# Designing a minibinder against EspG

Our target is the ESX secretion-associated protein EspG, from Streptomyces.

Target sequence: MIVTPGNAPRTAPPADYQLLLPEGWFRLSIDPERRERSVDALLERQFDGIDNAPHVRREVRGALLEQATAAFQDGGIELYISLQQAGHLTIPASLLVTLVPMPSGVRMPTVQELARSLSDGDPEREVTVVELAAGTAVRVRRLMGGPDHPAPAGAPGDAGKTLPSVTSDYQLPVPATEAHLLLTFSSPLVQIADAMLELFDAVAGSLKWMDGEGAHE

Starting binder: SILLMRLKKILDKHWKVALDKVIDVLLDPDIKDKEEKDRISDKLFIEFMEKVEEIKEENRGKAESLEDYDEFFEFMKAWFKAQFRAVKVLYS

The two are predicted to dock like this:
């Protein structure tokens, strides 16, 4: 089996990226001037024809605005959230996309160098070099705070207040640039961690670089 | 593409039907044995995935790019598998 990464090497940076998202995932604007309208538009769609749950709607609105605000403060460029229903249950998840330029004067590491750096000093991380359609990336997976994965002893501050999470991060070099695209997936549903991690791989694998030239329908 | 958007809607519709049946089995009080619930729900999921393959074969001739077409179906199958595993744990 010969695995061929993408097309011919790029000679210019891509203009944008594209992802294929599962049903029930939505893009949420995190810009301070637009986030409220974006959240309200999502809620209008999700609560269309539902008039008997105003307290739930207000609670979800608050949570989404908090998440959008945090994403903006963390330097994100795009936030996607899942409100997918499975029967009567919701499968919550999020993806934060961040563009991370190299510091001035610092050379772009190889994927192998980056993987070694991310592996150092934290045995809870599962670091793997993965081949995505958009290029070779470093994947970092973590499972925190579930019944089978208790928080590490001796954590400073609010020990014992670690919230459960399953996360998968992808550091993907942006072709012909000195930057990485960081995809940060997260879900609180540690009970289904394996399933969520598989889904995160599928979404990350769907990423394609987009050019601005000749972008016609 | 327009084709893939239509196929996604079709697959999602079939999935909702299959998922409702899976949940009905998992919540059925007349099925006492957890292993029997697992066997029946697994069979329902396998039948759904066979339907996904049928839809893929039926529409392959319309694809503008077989590479994009195959990637789309691999993504959809990965999503359905992940959601099935999630539902079995959450409703068990």
């Amino acid at each position: 089996m010969i695995v061929t990464p993408g097309n011919a090497p790029r000679t210019a940076p891509p203009a944008d990226y594209q992802l294929l998202l599962p049903e029930g995932w939505f893009r949420l604007s995190i810009d301070p001037e637009r986030r409220e309208r974006s959240v309200d538009a999502l809620l209008e769609r999700q609560f269309d024809g539902i008039d008997n749950a105003p307290h739930v709607r207000r609670e979800v609105r608050g949570a989404l605005l908090e998440q959008a605000t945090a994403a903006f403060q963390d330097g994100g460029i795009e936030l996607y959230i899942s409100l997918q229903q499975a029967g009567h249950l919701t499968i919550p998840a999020s993806l934060l996309v961040t563009l991370v330029p190299m510091p001035s004067g610092v050379r772009m590491p190889t994927v192998q160098e980056l993987a070694r750096s991310l592996s150092d000093g934290d045995p809870e991380r599962e670091v793997t070099v993965v081949e995505l359609a958009a290029g070779t990336a470093v994947r970092v997976r973590r499972l925190m705070g579930g019944p089978d994965h208790p928080a590490p002893a001796g954590a400073p501050g609010d020990a014992g207040k670690t919230l459960p999470s399953v996360t998968s991060d992808y550091q993907l070099p942006v072709p012909a640039t000195e930057a990485h695209l960081l995809l940060t997936f997260s879900s609180p549903l540690v009970q289904i961690a394996d399933a969520m991690l598989e889904l995160f791989d599928a979404v990350a694998g769907s990423l394609k670089w987009m050019d601005g030239e000749g972008a016609h329908e | 593409s327009i084709l893939l958007m239509r196929l996604k809607k079709i697959l999602d519709k079939h999935w909702k039907v299959a998922l409702d049946k899976v949940i009905d089995v998992l919540l059925d009080p007349d099925i006492k044995d957890k292993e029997e619930k697992d066997r029946i729900s697994d069979k329902l999921f396998i039948e759904f995935m066979e339907k996904v393959e049928e839809i893929k074969e039926e529409n392959r001739g319309k694809a503008e790019s077989l590479e994009d077409y195959d990637e789309f179906f691999e993504f959809m199958k990965a999503w359905f598998k992940a959601q099935f595993r999630a539902v079995k744990v959450l409703y068990s």

Every structure and every effect on binding here comes from computation rather than experiment.

## Salt bridges and the end of helix 3

We begin with R85H, which is predicted to weaken affinity sharply against our baseline, the starting design. On the binder's helix 3, R85 forms salt bridges with the target's D194 and E198. Histidine is shorter and mostly uncharged, so it probably cannot reproduce them. But the variant has no reliable modelled position on the target, so we cannot pin the loss on those bridges. We keep arginine.

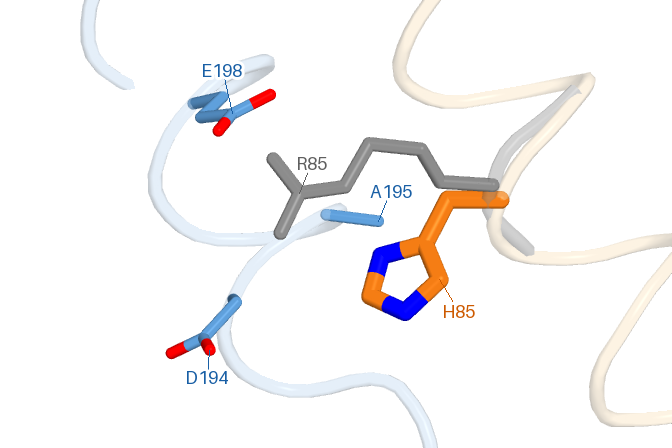
R85H, with the old side chain in gray, the new one in orange, and target residues D194, A195 and E198 in blue. Here and below, any dashes link polar atoms that lie close in one sampled model; the text goes by what most predictions agree on, which may be fewer bonds.

Our model estimates that the next change, Y91T, makes little difference to binding. Near the end of helix 3, Y91 hydrogen bonds to the backbone of the target's A86 and H88 and rests against its L89. Threonine makes no lasting contact. Other contacts rearrange, perhaps compensating: the binder's W79 and Q83 reach target I91, and its K81 replaces R85 as the partner of target E198. The baseline stands.

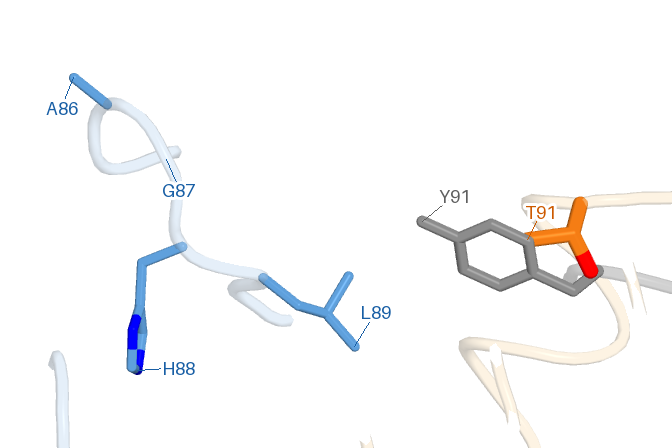
Y91T beside target residues A86, G87, H88 and L89.

In the K8Y variant, the binder's predicted hold is weaker. K8, on helix 1, pairs with the negative charge of the target's E23. A neutral tyrosine cannot form that salt bridge, which may be the cost, though the modelled complex is too uncertain to show where the ring goes. Lysine stays.

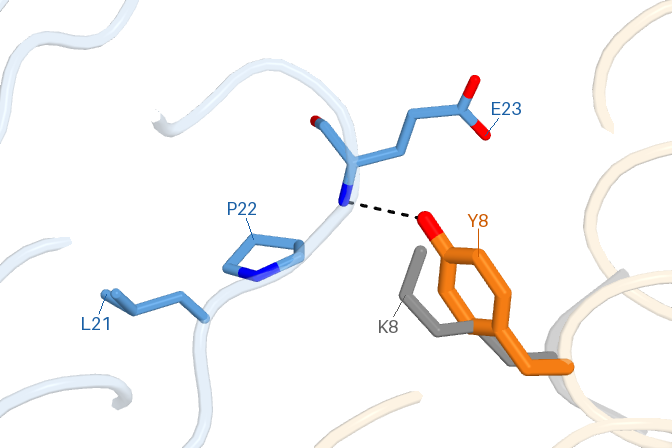
K8Y with target residues L21, P22 and E23.

Now take Y91F, which greatly weakens computed affinity. It removes only the hydroxyl from the tyrosine that bonds to the target's loop backbone, yet the binder can no longer be placed with confidence. We might blame the missing hydrogen bonds, but threonine loses those too without a penalty. The contacts leave this unexplained, and we keep tyrosine.

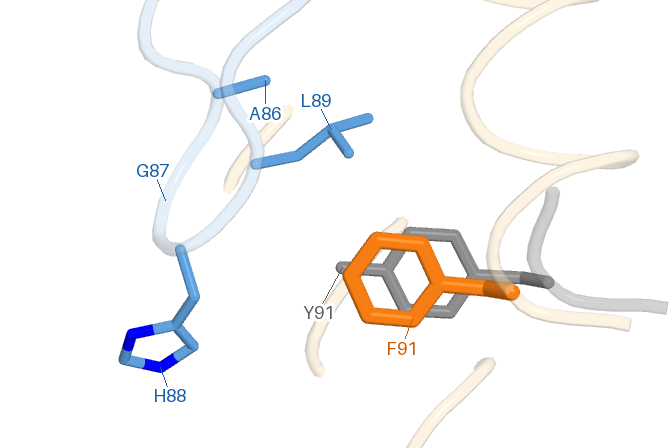
Y91F at the target loop of A86, G87, H88 and L89.

## Along helix 3

We estimate that F75W leaves binding about where it is. The binder's F75 sits against a nonpolar patch made of the target's L20, P22, A202 and V203. The larger tryptophan keeps L20 but otherwise lies against target G205, S206 and K208. That looks like an even trade of one surface for another, and F75 remains.

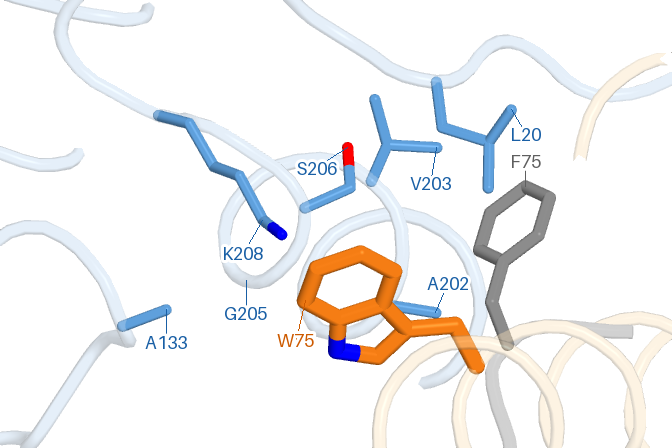
F75W among target residues L20, A133, A202, V203, G205, S206 and K208.

With V89I, the modelled hold is essentially unchanged. Binder V89, near the end of helix 3, leans on I192 in a target loop, and isoleucine does the same. Its extra carbon finds no new partner, so there seems little to gain. We do not take it forward.

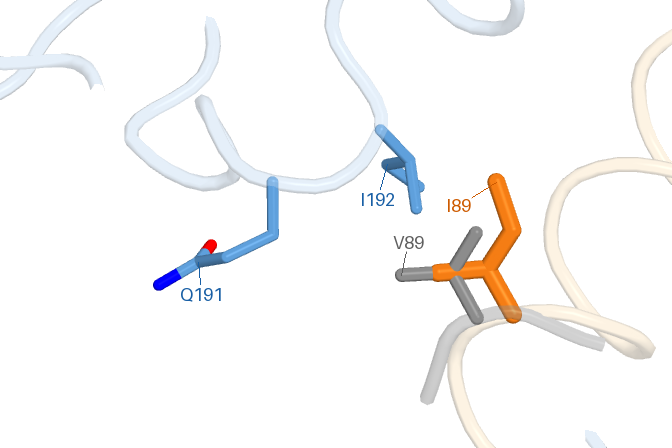
V89I next to target residues Q191 and I192.

As for Y91L, it leaves predicted affinity much as it is. Leucine keeps the binder's contact with target L89 and gives up the backbone hydrogen bonds. The binder also shifts, bringing its Q83 against target I91 and its R85 against target I192 and A195, while R85 loses its bridge to target E198. These gains and losses may cancel, and the baseline is retained.

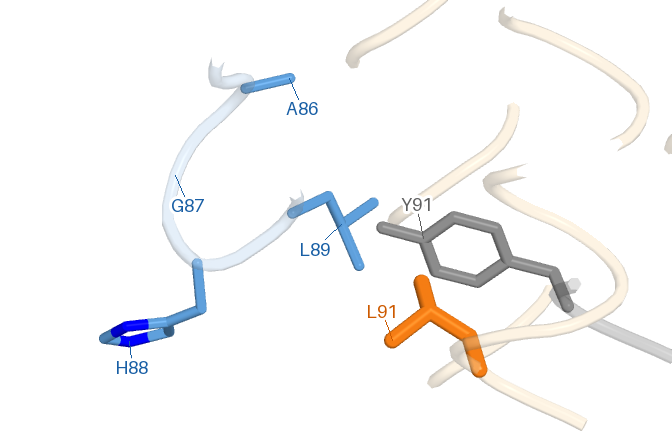
Y91L with target residues A86, G87, H88 and L89.

Our model estimates that E71Y diminishes binding. Early in helix 3, E71 joins the binder's D68 in pairing with K208 on a target strand. Tyrosine gives up that salt bridge and only grazes target A133, apparently a poor return for the lost charge. We keep glutamate.

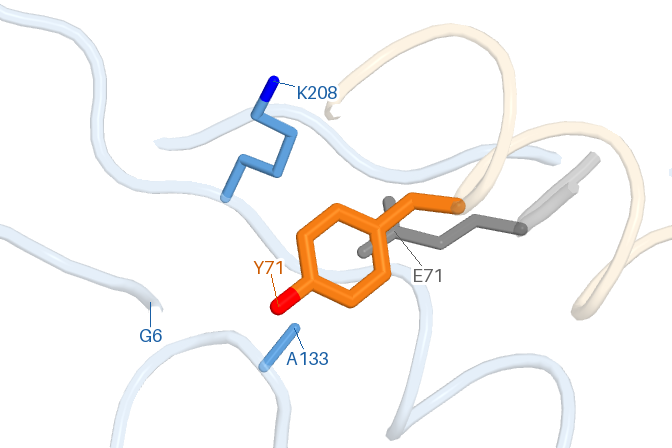
E71Y and target residues G6, A133 and K208.

In the V89E variant, the predicted hold is far stronger. Glutamate lies against target I192, as valine does, and forms no new salt bridge. The differences are elsewhere: binder R85 settles against target D194 and A195, while binder F75 trades target L20, A202 and V203 for G205. A polar tip may favor a slightly different seating of the helix, but the contacts do not explain so large a gain. V89E enters the baseline.

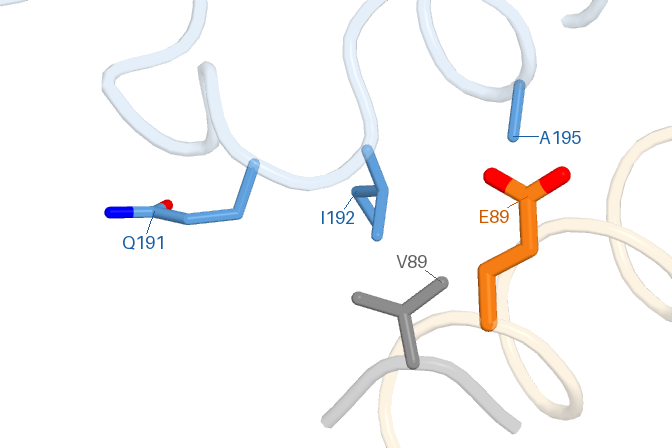
V89E beside target residues Q191, I192 and A195.

## The target's loop from Q84 to L89

Turning to L19F, we expect affinity to stay about level with the new baseline. Here L19, on binder helix 1, only brushes the target's Q85. Phenylalanine reaches farther and lies against target Q84 and A86, but that added contact seems to be worth little. Leucine stays.

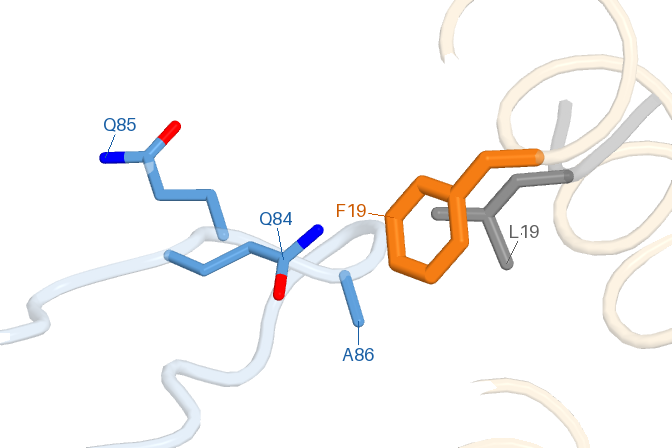
L19F facing target residues Q84, Q85 and A86.

By our model's estimate, I23N cuts binding severely. Also on helix 1, I23 covers the target's A86 and G87, whereas asparagine just skims G87. Those small residues probably suit a nonpolar neighbor that can fit closely against them, while an amide is costly to take out of water without a hydrogen bond partner. We keep isoleucine.

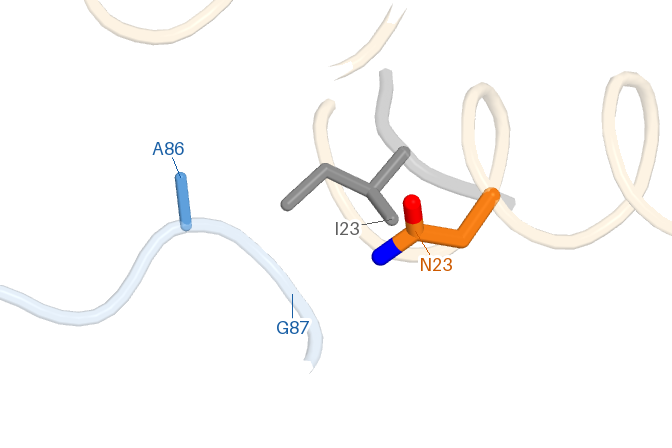
I23N with target residues A86 and G87.

In the Y91Q variant, the computed hold is much weaker. In this baseline, binder Y91 bonds to the backbone of target A86 and H88 and lies against target A86 and L89. Glutamine loses the bonds and keeps only a faint touch on A86 and L89. Threonine and leucine are tolerated in the starting design, so perhaps the difference is that no compensating contacts appear here. Tyrosine remains.

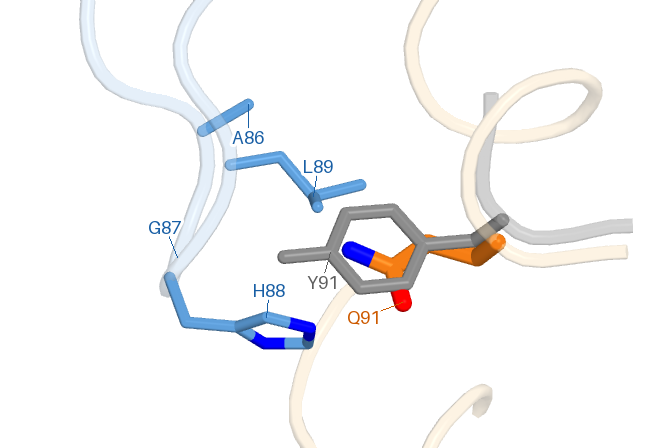
Y91Q alongside target residues A86, G87, H88 and L89.

## Around the target's helix from D194 to S206

Consider A86I, on the binder's helix 3, which improves predicted affinity. The alanine scarcely reaches the target's I192 and A195. Isoleucine extends into a hydrophobic patch formed by target I91, A195, M196 and L199, and the likely benefit is that it fills space and buries nonpolar surface. We carry A86I forward with V89E.

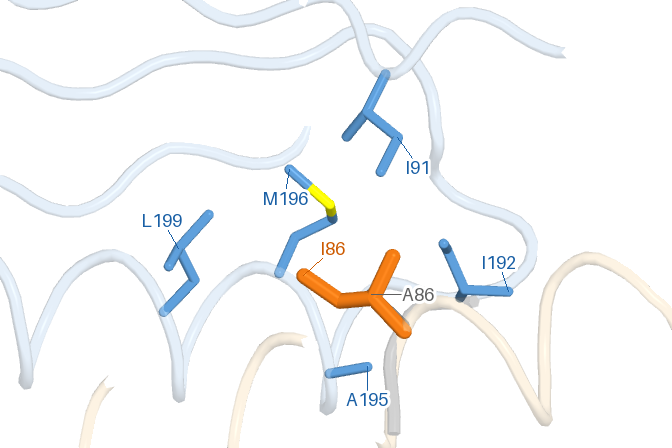
A86I among target residues I91, I192, A195, M196 and L199.

Our model estimates that L90F greatly diminishes binding. Near the end of helix 3, leucine and phenylalanine both contact target L89. Meanwhile, target A86 loses its packing with binder Y91 and gains binder L19. The larger ring may disturb the neighboring tyrosine, although so modest a rearrangement hardly accounts for the size of the drop. We keep leucine.

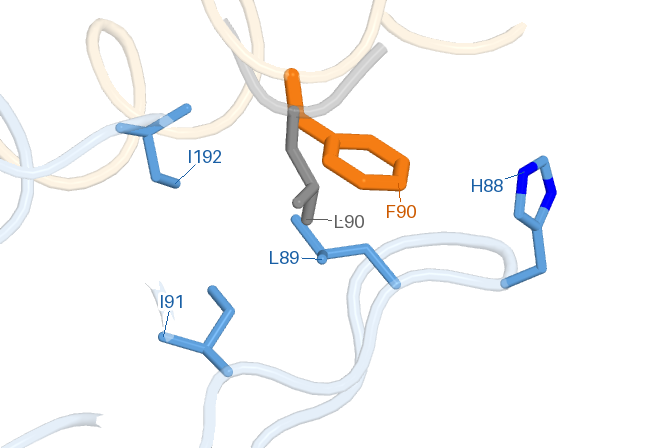
L90F with target residues H88, L89, I91 and I192.

With I86L, the binder's modelled hold is far weaker. Leucine has the same atoms as isoleucine but branches farther from the backbone. It retains the target's I91, A195 and M196, and exchanges target L199 for I192. In this baseline, the reach toward L199 may matter more than nonpolar bulk alone. Isoleucine stays.

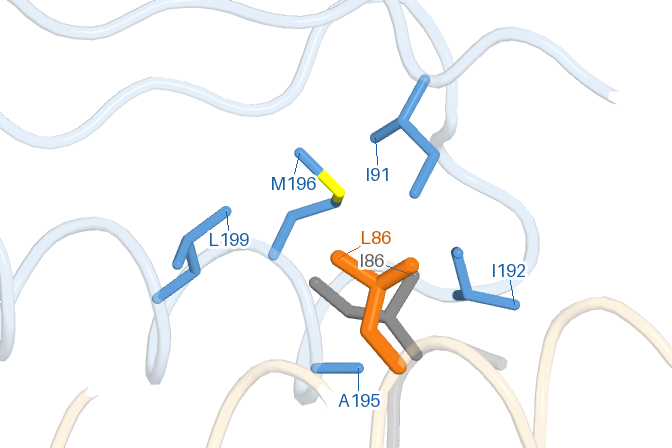
I86L against target residues I91, I192, A195, M196 and L199.

Next is W79I, which is predicted to improve affinity. In the baseline, this tryptophan in the middle of helix 3 rests only on target P22. The smaller isoleucine engages target L20, P22, A202 and V203. The binder also adds contacts from its D12, I23 and M76 to the target's E23, G87 and L20, respectively, suggesting that a compact side chain lets the surfaces fit more closely. W79I joins the baseline.

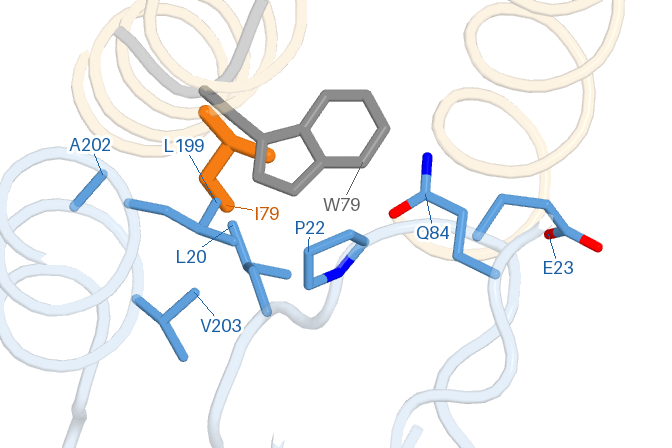
W79I among target residues L20, P22, E23, Q84, L199, A202 and V203.

We estimate that R85Y has little effect on binding. Binder R85 now lies along target D194 and A195 and forms a salt bridge with target E198. Tyrosine loses the bridge but lays its ring against A195 and E198, and binder F75 picks up target K208. Packing can apparently stand in for charge here, but with no clear gain we keep arginine.

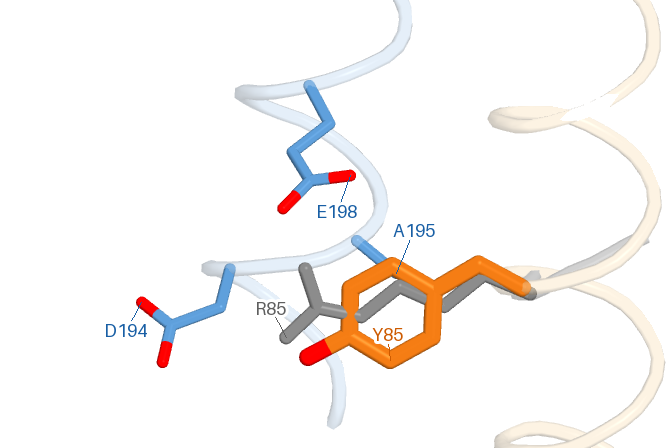
R85Y beside target residues D194, A195 and E198.

When I86L is made with W79I in place, the predicted hold is about unchanged. Leucine keeps target I91 and M196 and gains I192, while losing A195 and L199. So the same change is costly in one baseline and tolerated in another. Perhaps the fit around binder I79 makes position 86 less critical, though I79 itself loses target P22 and V203, and the contacts do not settle the matter. We retain isoleucine.

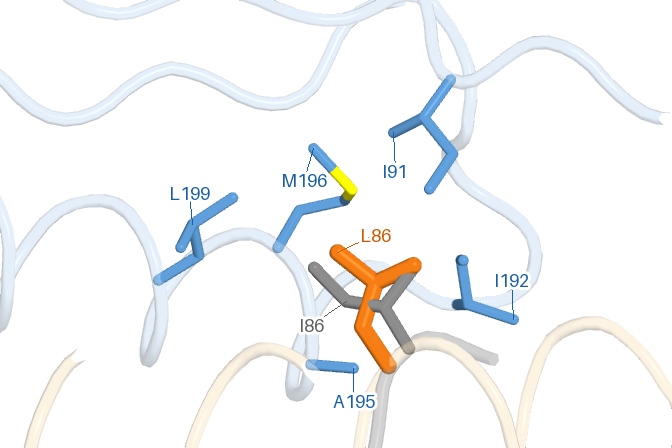
I86L with target residues I91, I192, A195, M196 and L199.

## The whole interface

The best design overall is W79I+A86I+V89E. It is predicted to bind far better than the start, and its interface is modelled with confidence.

Final binder: SILLMRLKKILDKHWKVALDKVIDVLLDPDIKDKEEKDRISDKLFIEFMEKVEEIKEENRGKAESLEDYDEFFEFMKAIFKAQFRIVKELYS

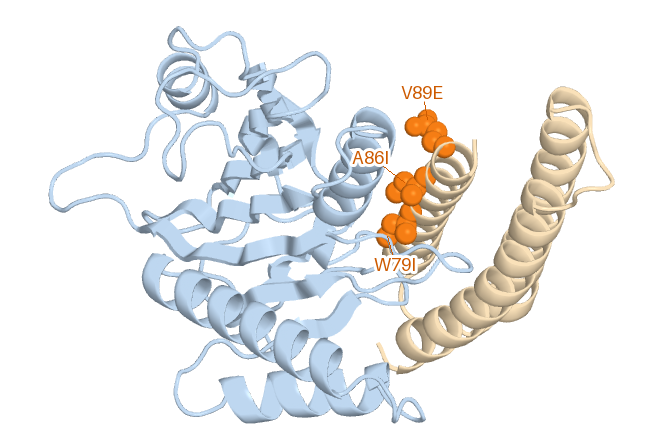
The final complex, with the target in pale blue, the binder in pale orange, and the side chains changed by W79I+A86I+V89E as orange spheres.

So what does EspG want from a binder? The predictions favor a helix carrying compact, branched hydrophobic side chains: isoleucine at binder position 79 for the target's L20, P22, A202 and V203, and isoleucine at 86 for its I91, A195, M196 and L199. Tryptophan seems too large at 79 and alanine too small at 86, where leucine is an unreliable substitute. At binder position 75, either phenylalanine or tryptophan serves.

Around that core, the predictions favor glutamate at binder position 71 opposite target K208, lysine at 8 near target L21 and E23, and, strongly though for unclear reasons, glutamate at 89. Binder position 85 takes arginine, or tyrosine in the final design. Against the target's loop around G87, they favor keeping the binder's nonpolar I23 and L90 along with its Y91, although threonine and leucine can replace that tyrosine in the starting design.

They argue against an amide at binder position 23 or 91, phenylalanine at 90 or 91, histidine at 85, and tyrosine in place of the charges at 8 or 71. None of the aromatic replacements improves predicted binding, so the predictions favor matching the shape of each patch over simply adding bulk.